Student: The target is a dienelactone hydrolase domain-containing protein from Burkholderiales: MFDRVHKDHERVLVVGRSLGSGVAVQLASARPVDRLVLVTPYHSILALARQQFPWAPVGWLLQDRFESWQHAPKVTAPTTLIAAEHDNVIPRASTDALHAHFAPGVARFHILPGTGHNTISDNRMYLPLLAGGP

The starting minibinder is: ERIVFFIFAAENSPEARREALRLAREFARASKSPRVYFFNPYPIFRKLLEALADGDEEELEDALDELERVIERFLEYAEADPDFVFVQ

Folding the sequences together gives this model.
């Protein structure tokens, strides 16, 4: 179904923000899309859950579901990662790890000065980066 | 040329929705009849995080299955989800 839409010369753009970026990466890894944009993305929901719930057996409970780092190498679409300079929800190391798992030349990474996780849209470059230009 | 646009946002806010529509309109300048699918997975992720905090294995599995069904729906170019936003 998705491939049929693409073959009909429609452009397919996928945008995922924060926790939603995991859904976006999986979609883009499963089917060719024309562009992927990830706003404040994470590499692993397991890693985030361990940080928030260190007392819980989260590895057993999650069973490796929604691990974006596993899917990133399969993404062929030009990809833009956008991070907030002072993100207190998604560690910078998590976004760096995700970026490193993309194939060479596929992903570009931008950090928006003066922003946090929930204020990333306040930077003037947010909308242009989401749009990818003209 | 028609633009098909999938938006996965972490929160269901009027500002996030307006930003998604603004972006869709920028891409739609190249198309007479763009299709925009907006989906906010935050309620599902909230269930998942709360289930982890409570150790509720059944609710966690339900949330994970719901998320996987979302991916499956988008892979099929689904239009049935009531949370989707269409821009014409």
């Amino acid at each position: 179904m998705f491939d049929r839409v693409h073959k009909d010369h429609e452009r397919v753009l996928v945008v995922g923000r924060s926790l939603g970026s995991g859904v976006a990466v999986q979609l883009a890894s499963a089917r060719p899309v024309d562009r992927l944009v990830l706003v404040t993305p994470y590499h692993s929901i397991l890693a985030l859950a361990r940080q928030q719930f260190p007392w819980a057996p989260v590895g057993w409970l999650l069973q490796d579901r929604f691990e974006s780092w596993q899917h990133a190498p399969k993404v062929t679409a030009p990809t833009t990662l956008i991070a907030a300079e002072h993100d207190n929800v998604i560690p910078r190391a998590s976004t760096d790890a995700l970026h490193a798992h993309f194939a060479p030349g596929v992903a570009r990474f931008h950090i928006l000065p003066g922003t946090g996780h929930n204020t990333i849209s306040d930077n003037r470059m947010y909308l242009p980066l989401l749009a990818g230009g003209p | 040329e028609r633009i098909v646009f999938f938006i996965f946002a972490a929160e269901n806010s009027p500002e996030a929705r307006r930003e998604a529509l603004r972006l869709a309109r920028e891409f739609a300048r190249a198309s007479k009849s763009p299709r925009v699918y907006f989906f906010n997975p935050y309620p599902i992720f909230r269930k998942l995080l709360e289930a982890l905090a409570d150790g509720d294995e059944e609710e966690l599995e339900d949330a994970l299955d719901e998320l996987e069904r979302v991916i499956e729906r988008f892979l099929e170019y689904a239009e049935a989800d009531p949370d989707f936003v269409f821009v014409q």

Tutor: All the structures and binding effects we discuss come from computation, not measurement.

Student: Binder F5, in the first strand, rests against target L13. True or false: relative to the starting design, F5→I would favor binding.

Tutor: True, as predicted. I5 touches target V14 and forms backbone hydrogen bonds with target L13 and V15, formerly made by binder F6, while binder E19 loses its bond to target S121. The strand pairing seems to shift by one residue, perhaps because β-branched isoleucine suits this position. This mutant becomes the template, the best design so far, which subsequent mutants are built on and compared with.

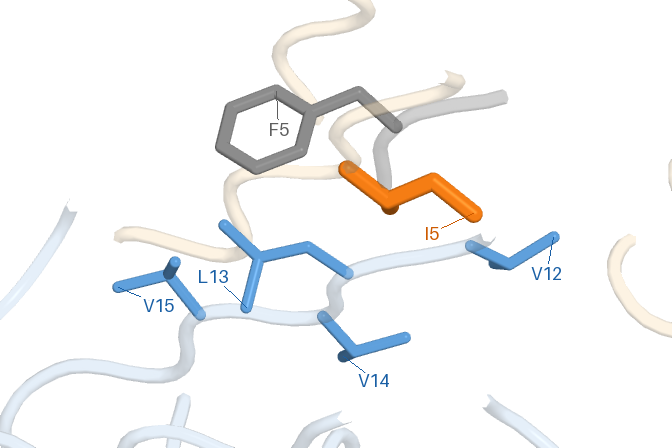
F5→I beside target V12 to V15, with the old side chain gray, the new one orange and target residues blue. The close-ups each come from a single predicted structure, whose polar contacts are dashed; only those that persist from model to model count as bonds in the text.

Student: Binder I7 pairs with the backbone of target V15 and R17 and touches G20, V23 and A24. Binder A53, in the second helix, meets target F53. Is I7→K with A53→F worth pursuing?

Tutor: No, it is predicted to bind far worse, and no reliable complex emerges. Burying lysine's charge in a nonpolar patch is probably costly, though the phenylalanine may contribute.

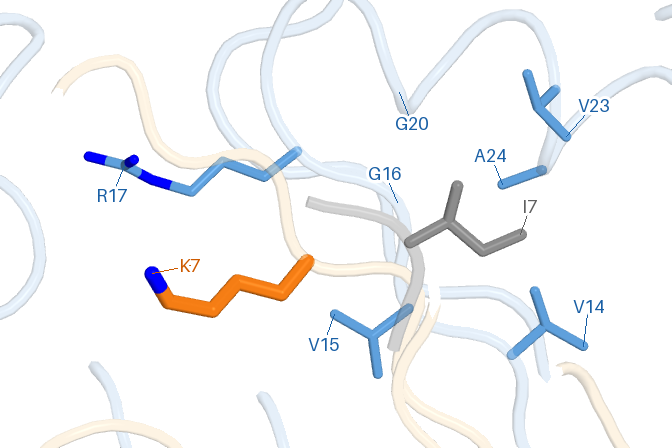
I7→K near target V15, R17, G20, V23 and A24, with the mutant laid onto the template's pose.

Student: Binder L64, in the third helix, lies against target L62 and R65. Briefly: L64→P and binding?

Tutor: Impairs it, by prediction. P64 touches target R65 and F66 but leaves L62. Binder P41 and L67 reach target V23, while binder E61 loses a salt bridge to target R65. Proline lacks a backbone hydrogen-bond donor and likely distorts the helix.

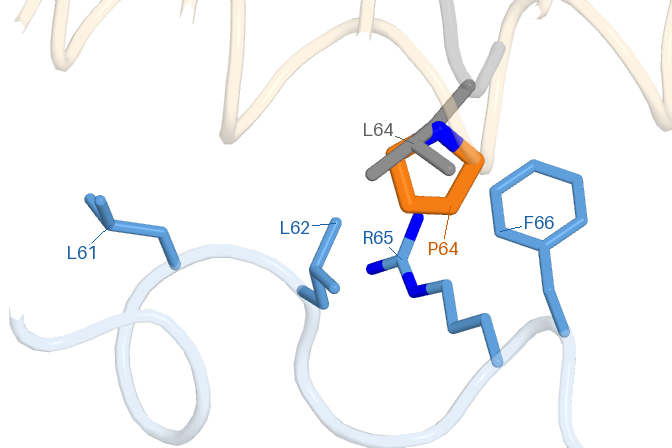
L64→P beside target L61, L62, R65 and F66.

Student: Binder A80, late in the third helix, has no lasting target contact. True or false: A80→R would favor binding.

Tutor: False; predicted binding is essentially unaffected. Arginine finds no steady partner either, which probably explains it, although some first-helix contacts rearrange. The template stays.

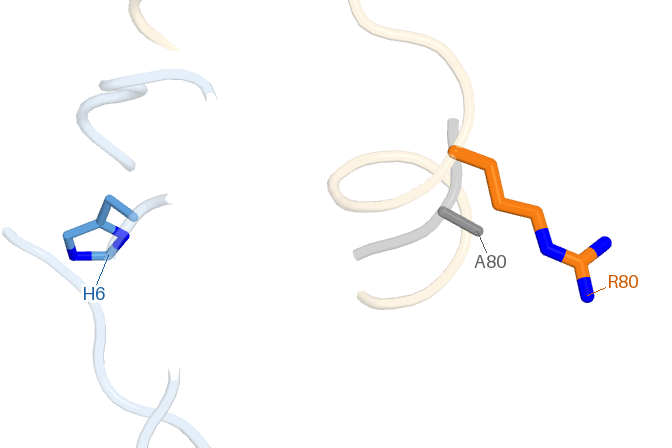
A80→R with target H6.

Student: Binder A9, in the loop after the first strand, touches target L19. Is A9→L worth pursuing?

Tutor: No, it is expected to bind worse. Leucine leaves target L19 and only grazes R17. New contacts from binder V4 to target E10 and binder R22 to target S121 do not compensate. This corner may only have room for a small side chain.

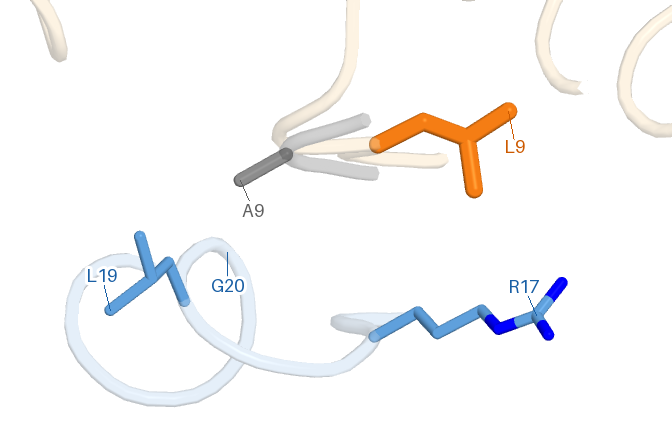
A9→L near target R17, L19 and G20.

Student: Binder E68, in the third helix, forms a salt bridge with target R65 and touches F66. Briefly: E68→F and binding?

Tutor: Impairs it severely in the prediction, leaving no dependable pose. Phenylalanine cannot make that salt bridge, so the negative charge probably matters here.

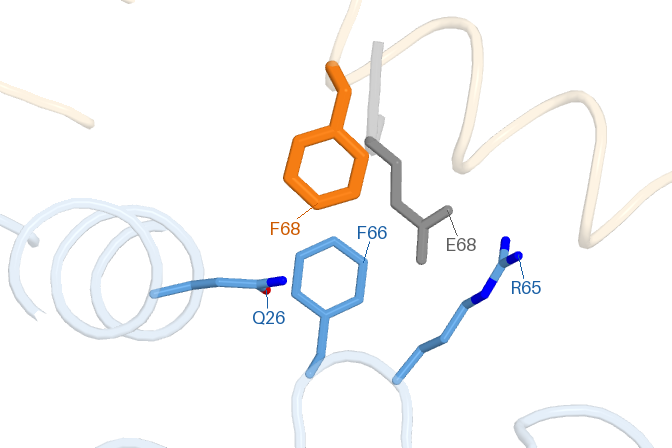
E68→F near target Q26, R65 and F66.

Student: In the second helix, binder F45 covers target L19 and V23, and binder A53 meets target F53. True or false: F45→A with A53→Y would favor binding.

Tutor: False; it is predicted to disfavor binding, and the binder's placement becomes uncertain. Losing the ring may uncover a hydrophobic patch, or tyrosine may crowd its neighbors. This pair cannot tell us which.

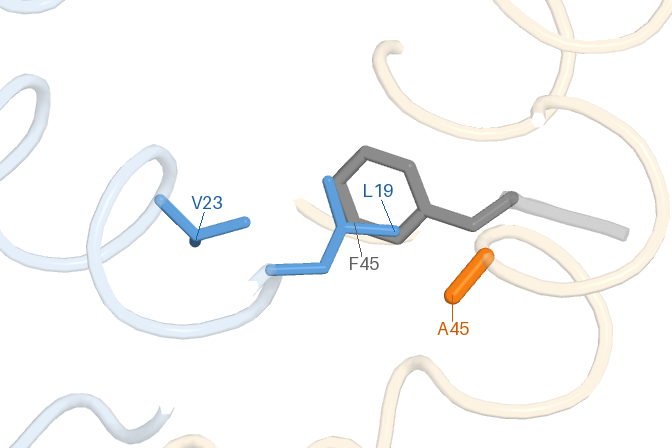
F45→A beside target L19 and V23.

Student: Binder L60, in the third helix, touches target L61, and binder E68 pairs with target R65. Is L60→R with E68→R worth pursuing?

Tutor: No, modelled binding is worse. R60 holds no steady contact, and R68 lies against target R65 without a salt bridge. Binder D65 loses its bridge to that arginine too. Like charges plausibly repel, consistent with E68→F in suggesting a need for an acid, but the lost leucine contact may also count.

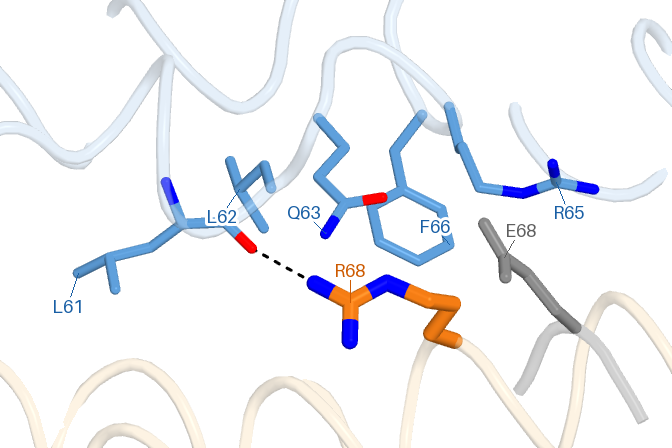
E68→R beside target L61, L62, Q63, R65 and F66.

Student: Binder F8, in the first strand, rests on target V15 and R17. Binder E19, in the first helix, hydrogen-bonds to target Y126. Briefly: F8→V with E19→R and binding?

Tutor: The prediction is a large impairment, with no trustworthy pose. Valine covers less surface than the ring, and arginine reverses the charge of a hydrogen-bond acceptor. Either could be responsible.

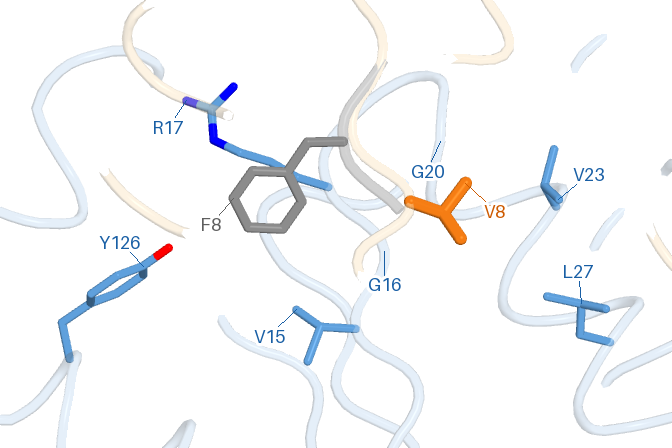
F8→V with surrounding target residues, including V15, R17 and Y126.

Student: Binder F6, in the same strand, sits against target V15. True or false: F6→M would favor binding.

Tutor: False; computed binding is about the same. Methionine only brushes target V15, binder R35 gains a salt bridge to target E10, and binder E19 switches from target Y126 to S121. The ring appears dispensable when another nonpolar side chain replaces it. We keep the template.

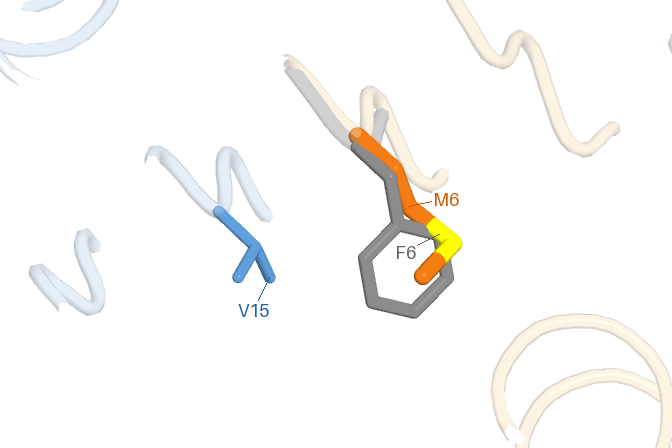
F6→M beside target V15.

Student: Binder R2 only skims target R11 and A131, while binder F8 rests on target V15 and R17. Is R2→D with F8→T worth pursuing?

Tutor: No, it is predicted to bind worse, without a well-defined complex. Both mutants that shrink F8 fare poorly, hinting that its bulk helps, but each carries a second replacement.

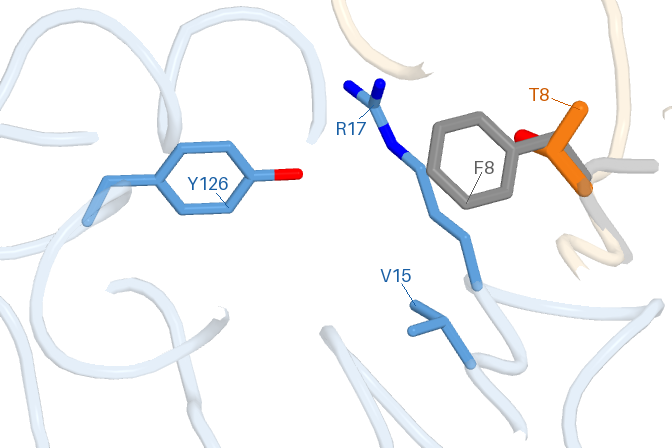
F8→T near target V15, R17 and Y126.

Student: Binder F6 touches target V15, and binder R35, in the second strand, has no regular partner. Briefly: F6→H with R35→A and binding?

Tutor: Impairs it, according to a prediction that gives no secure pose. Since methionine is tolerated at position 6, histidine's polarity may be the trouble. Removing R35 also rules out its occasional salt bridge to target E10.

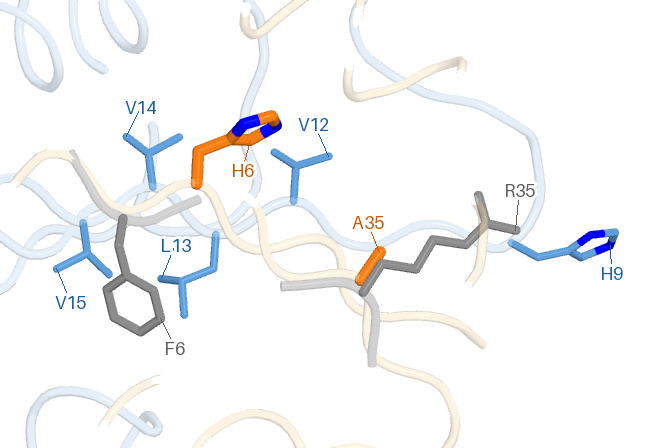
F6→H and R35→A with target H9 and V12 to V15.

Student: Binder E1 makes only glancing contact with target R11. Binder F27, in the first helix, touches target L13, L130 and A131. True or false: E1→M with F27→L would favor binding.

Tutor: True, and the predicted gain is large. M1 nestles among target R11, V12, L13, D34 and R35, while L27 keeps only target A131. Binder I3 gains target E10, and binder L23 gains target A131. Methionine's flexible, nonpolar chain may anchor the strand's end, and the smaller leucine may let the helix settle, though neither is tested alone. This is the new template.

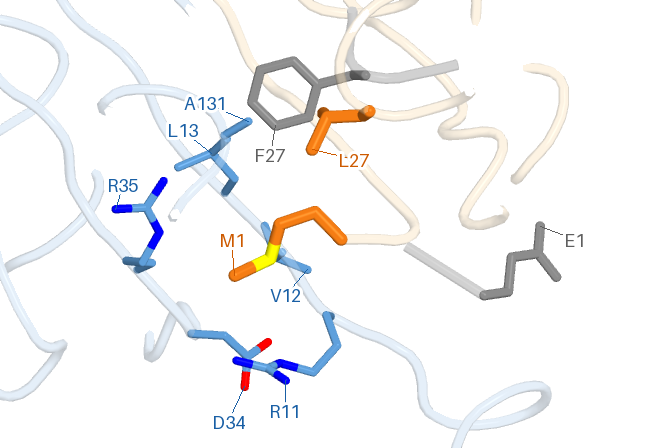
E1→M and F27→L near target R11, V12, L13, D34, R35 and A131, with the old binder laid onto the new pose.

Student: Binder R2 now touches target E10 and pairs with the backbone of R11. Binder L60 touches target L61 and L62. Is R2→D with L60→V worth pursuing?

Tutor: Yes, it is predicted to bind better, and both replacements enter the template. D2 keeps those contacts and adds a hydrogen bond to target R11's backbone; V60 retains only target L61. Binder L49 reaches target F53, and binder A53 gains a backbone hydrogen bond to target W55, though binder R22 loses its bond to target S121.

Aspartate may steady the strand's end while valine lets the helices adjust, but the credit cannot be divided. The earlier setback with R2→D may therefore reflect F8→T, or the different template.

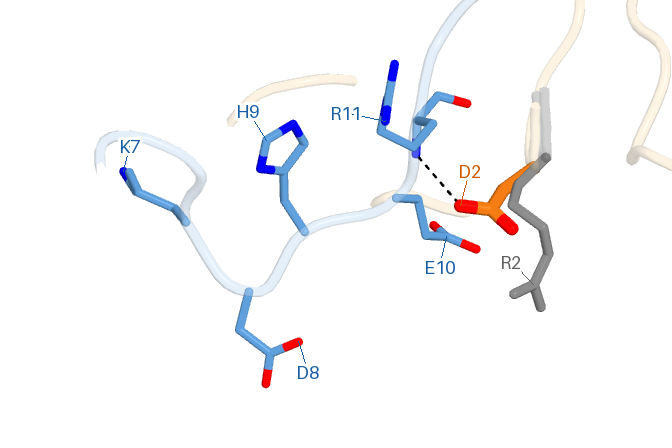
R2→D beside target K7, D8, H9, E10 and R11.

Student: Binder A53 touches target F53 and has that bond to W55. Binder I71, in the third helix, meets target Q26. Briefly: A53→E with I71→V and binding?

Tutor: No appreciable predicted effect, so the template stands. E53 lies against target F53 and W55, without the hydrogen bond, and V71 still reaches target Q26. Both sites seem to have some latitude, unless the effects cancel.

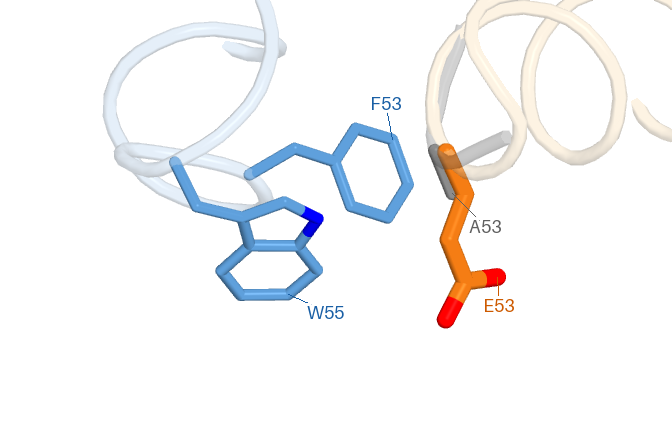
A53→E beside target F53 and W55.

Student: Binder L52, in the second helix, fits among target F53, V58, L61 and L62. Binder L67, in the third, touches target F66. True or false: L52→I with L67→Y would favor binding.

Tutor: False; it would strongly disfavor predicted binding. I52 loses target V58 and L61, and binder A53's bond to target W55 disappears. Y67 keeps target F66 and adds V23, and other hydrophobic contacts appear, without rescuing it. Isoleucine's branching may fit the pocket poorly, or tyrosine may wedge the surfaces apart.

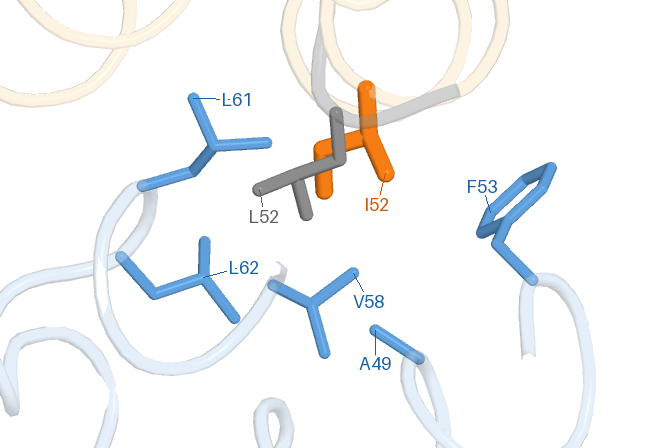
L52→I among target A49, F53, V58, L61 and L62.

Student: Neither binder A16, in the first helix, nor binder R73, in the third, keeps contact with the target. Is A16→V with R73→E worth pursuing?

Tutor: No, computed binding is worse. Neither new residue engages the target, so contacts do not explain it. An effect on the binder's own fold is possible, as valine suits helices less than alanine does.

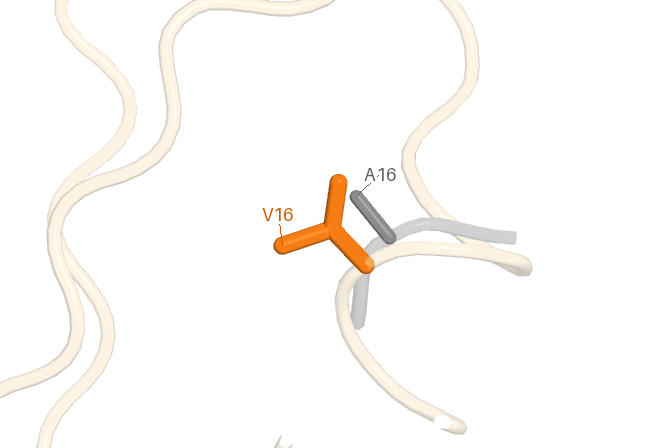
A16→V, with no target residue close enough to be drawn.

Student: Binder A30, in the first helix, has no persistent target contact. Briefly: A30→L and binding?

Tutor: Essentially no effect is predicted. Leucine just brushes target A131, and binder L75 loses target R31. The position is probably too peripheral for extra bulk to pay, and the template is unchanged.

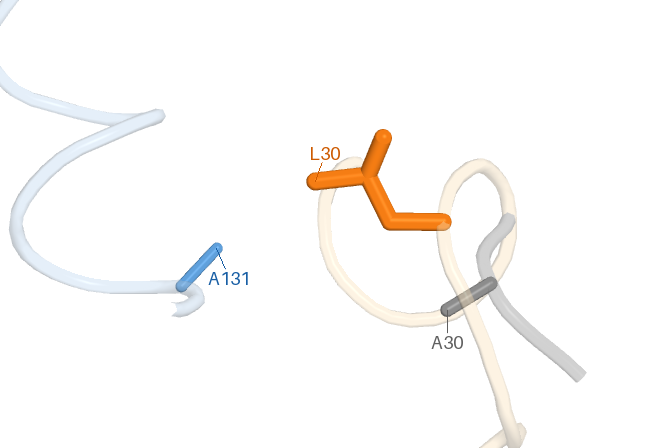
A30→L near target A131.

Student: Binder F45 now covers target L19, V23 and F66, and binder A53 still meets target F53 and W55. True or false: F45→A with A53→F would favor binding.

Tutor: False; predicted binding is far worse. A45 keeps only target L19, while F53 in the binder touches target F53 and W55 without the hydrogen bond. Binder M1 loses much of its packing, and binder V4 pairs with target R11 and L13, suggesting the strand slips back to its starting alignment. A cavity at position 45 is a plausible cause, but F45→A always comes with an aromatic at 53, so neither is isolated.

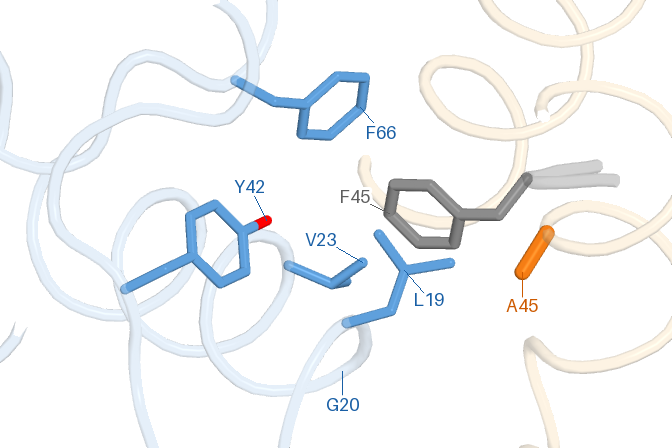
F45→A near target L19, G20, V23, Y42 and F66.

Student: Which design is best overall?

Tutor: The template carrying E1→M, R2→D, F5→I, F27→L and L60→V. It is predicted to bind far better than the start, with a confidently modelled interface. Its sequence is: MDIVIFIFAAENSPEARREALRLARELARASKSPRVYFFNPYPIFRKLLEALADGDEEEVEDALDELERVIERFLEYAEADPDFVFVQ

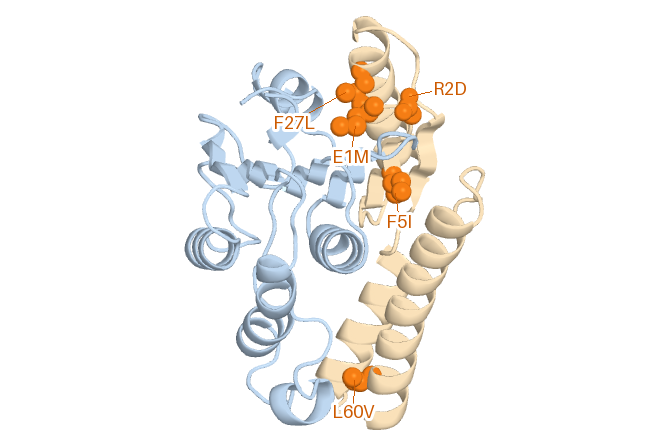
The whole final complex, with the target pale blue, the binder pale orange and side chains that differ from the start as orange spheres.

Student: What does this target want from a binder?

Tutor: The predictions favor a strand that pairs with the target's backbone from R11 to R17, using isoleucines at binder positions 3, 5 and 7. They favor methionine and aspartate at 1 and 2, with leucine at 27 and valine at 60, although these arrive in pairs. Position 6 seems to suit a nonpolar side chain, 8 a large one and 9 a small one.

From the binder's helices, they favor hydrophobic cover: F45 over target L19, V23 and F66, L52 among target F53, V58, L61 and L62, and L64 against target L62. Acids at binder 65 and 68 meet target R65.

The clearest things to avoid are proline at binder 64, leucine at 9 and phenylalanine in place of E68. More tentatively, since the evidence comes from paired replacements, the predictions disfavor positive charge at 7 or 68, smaller side chains at 8 or 45, aromatics at 53, and isoleucine at 52 combined with tyrosine at 67.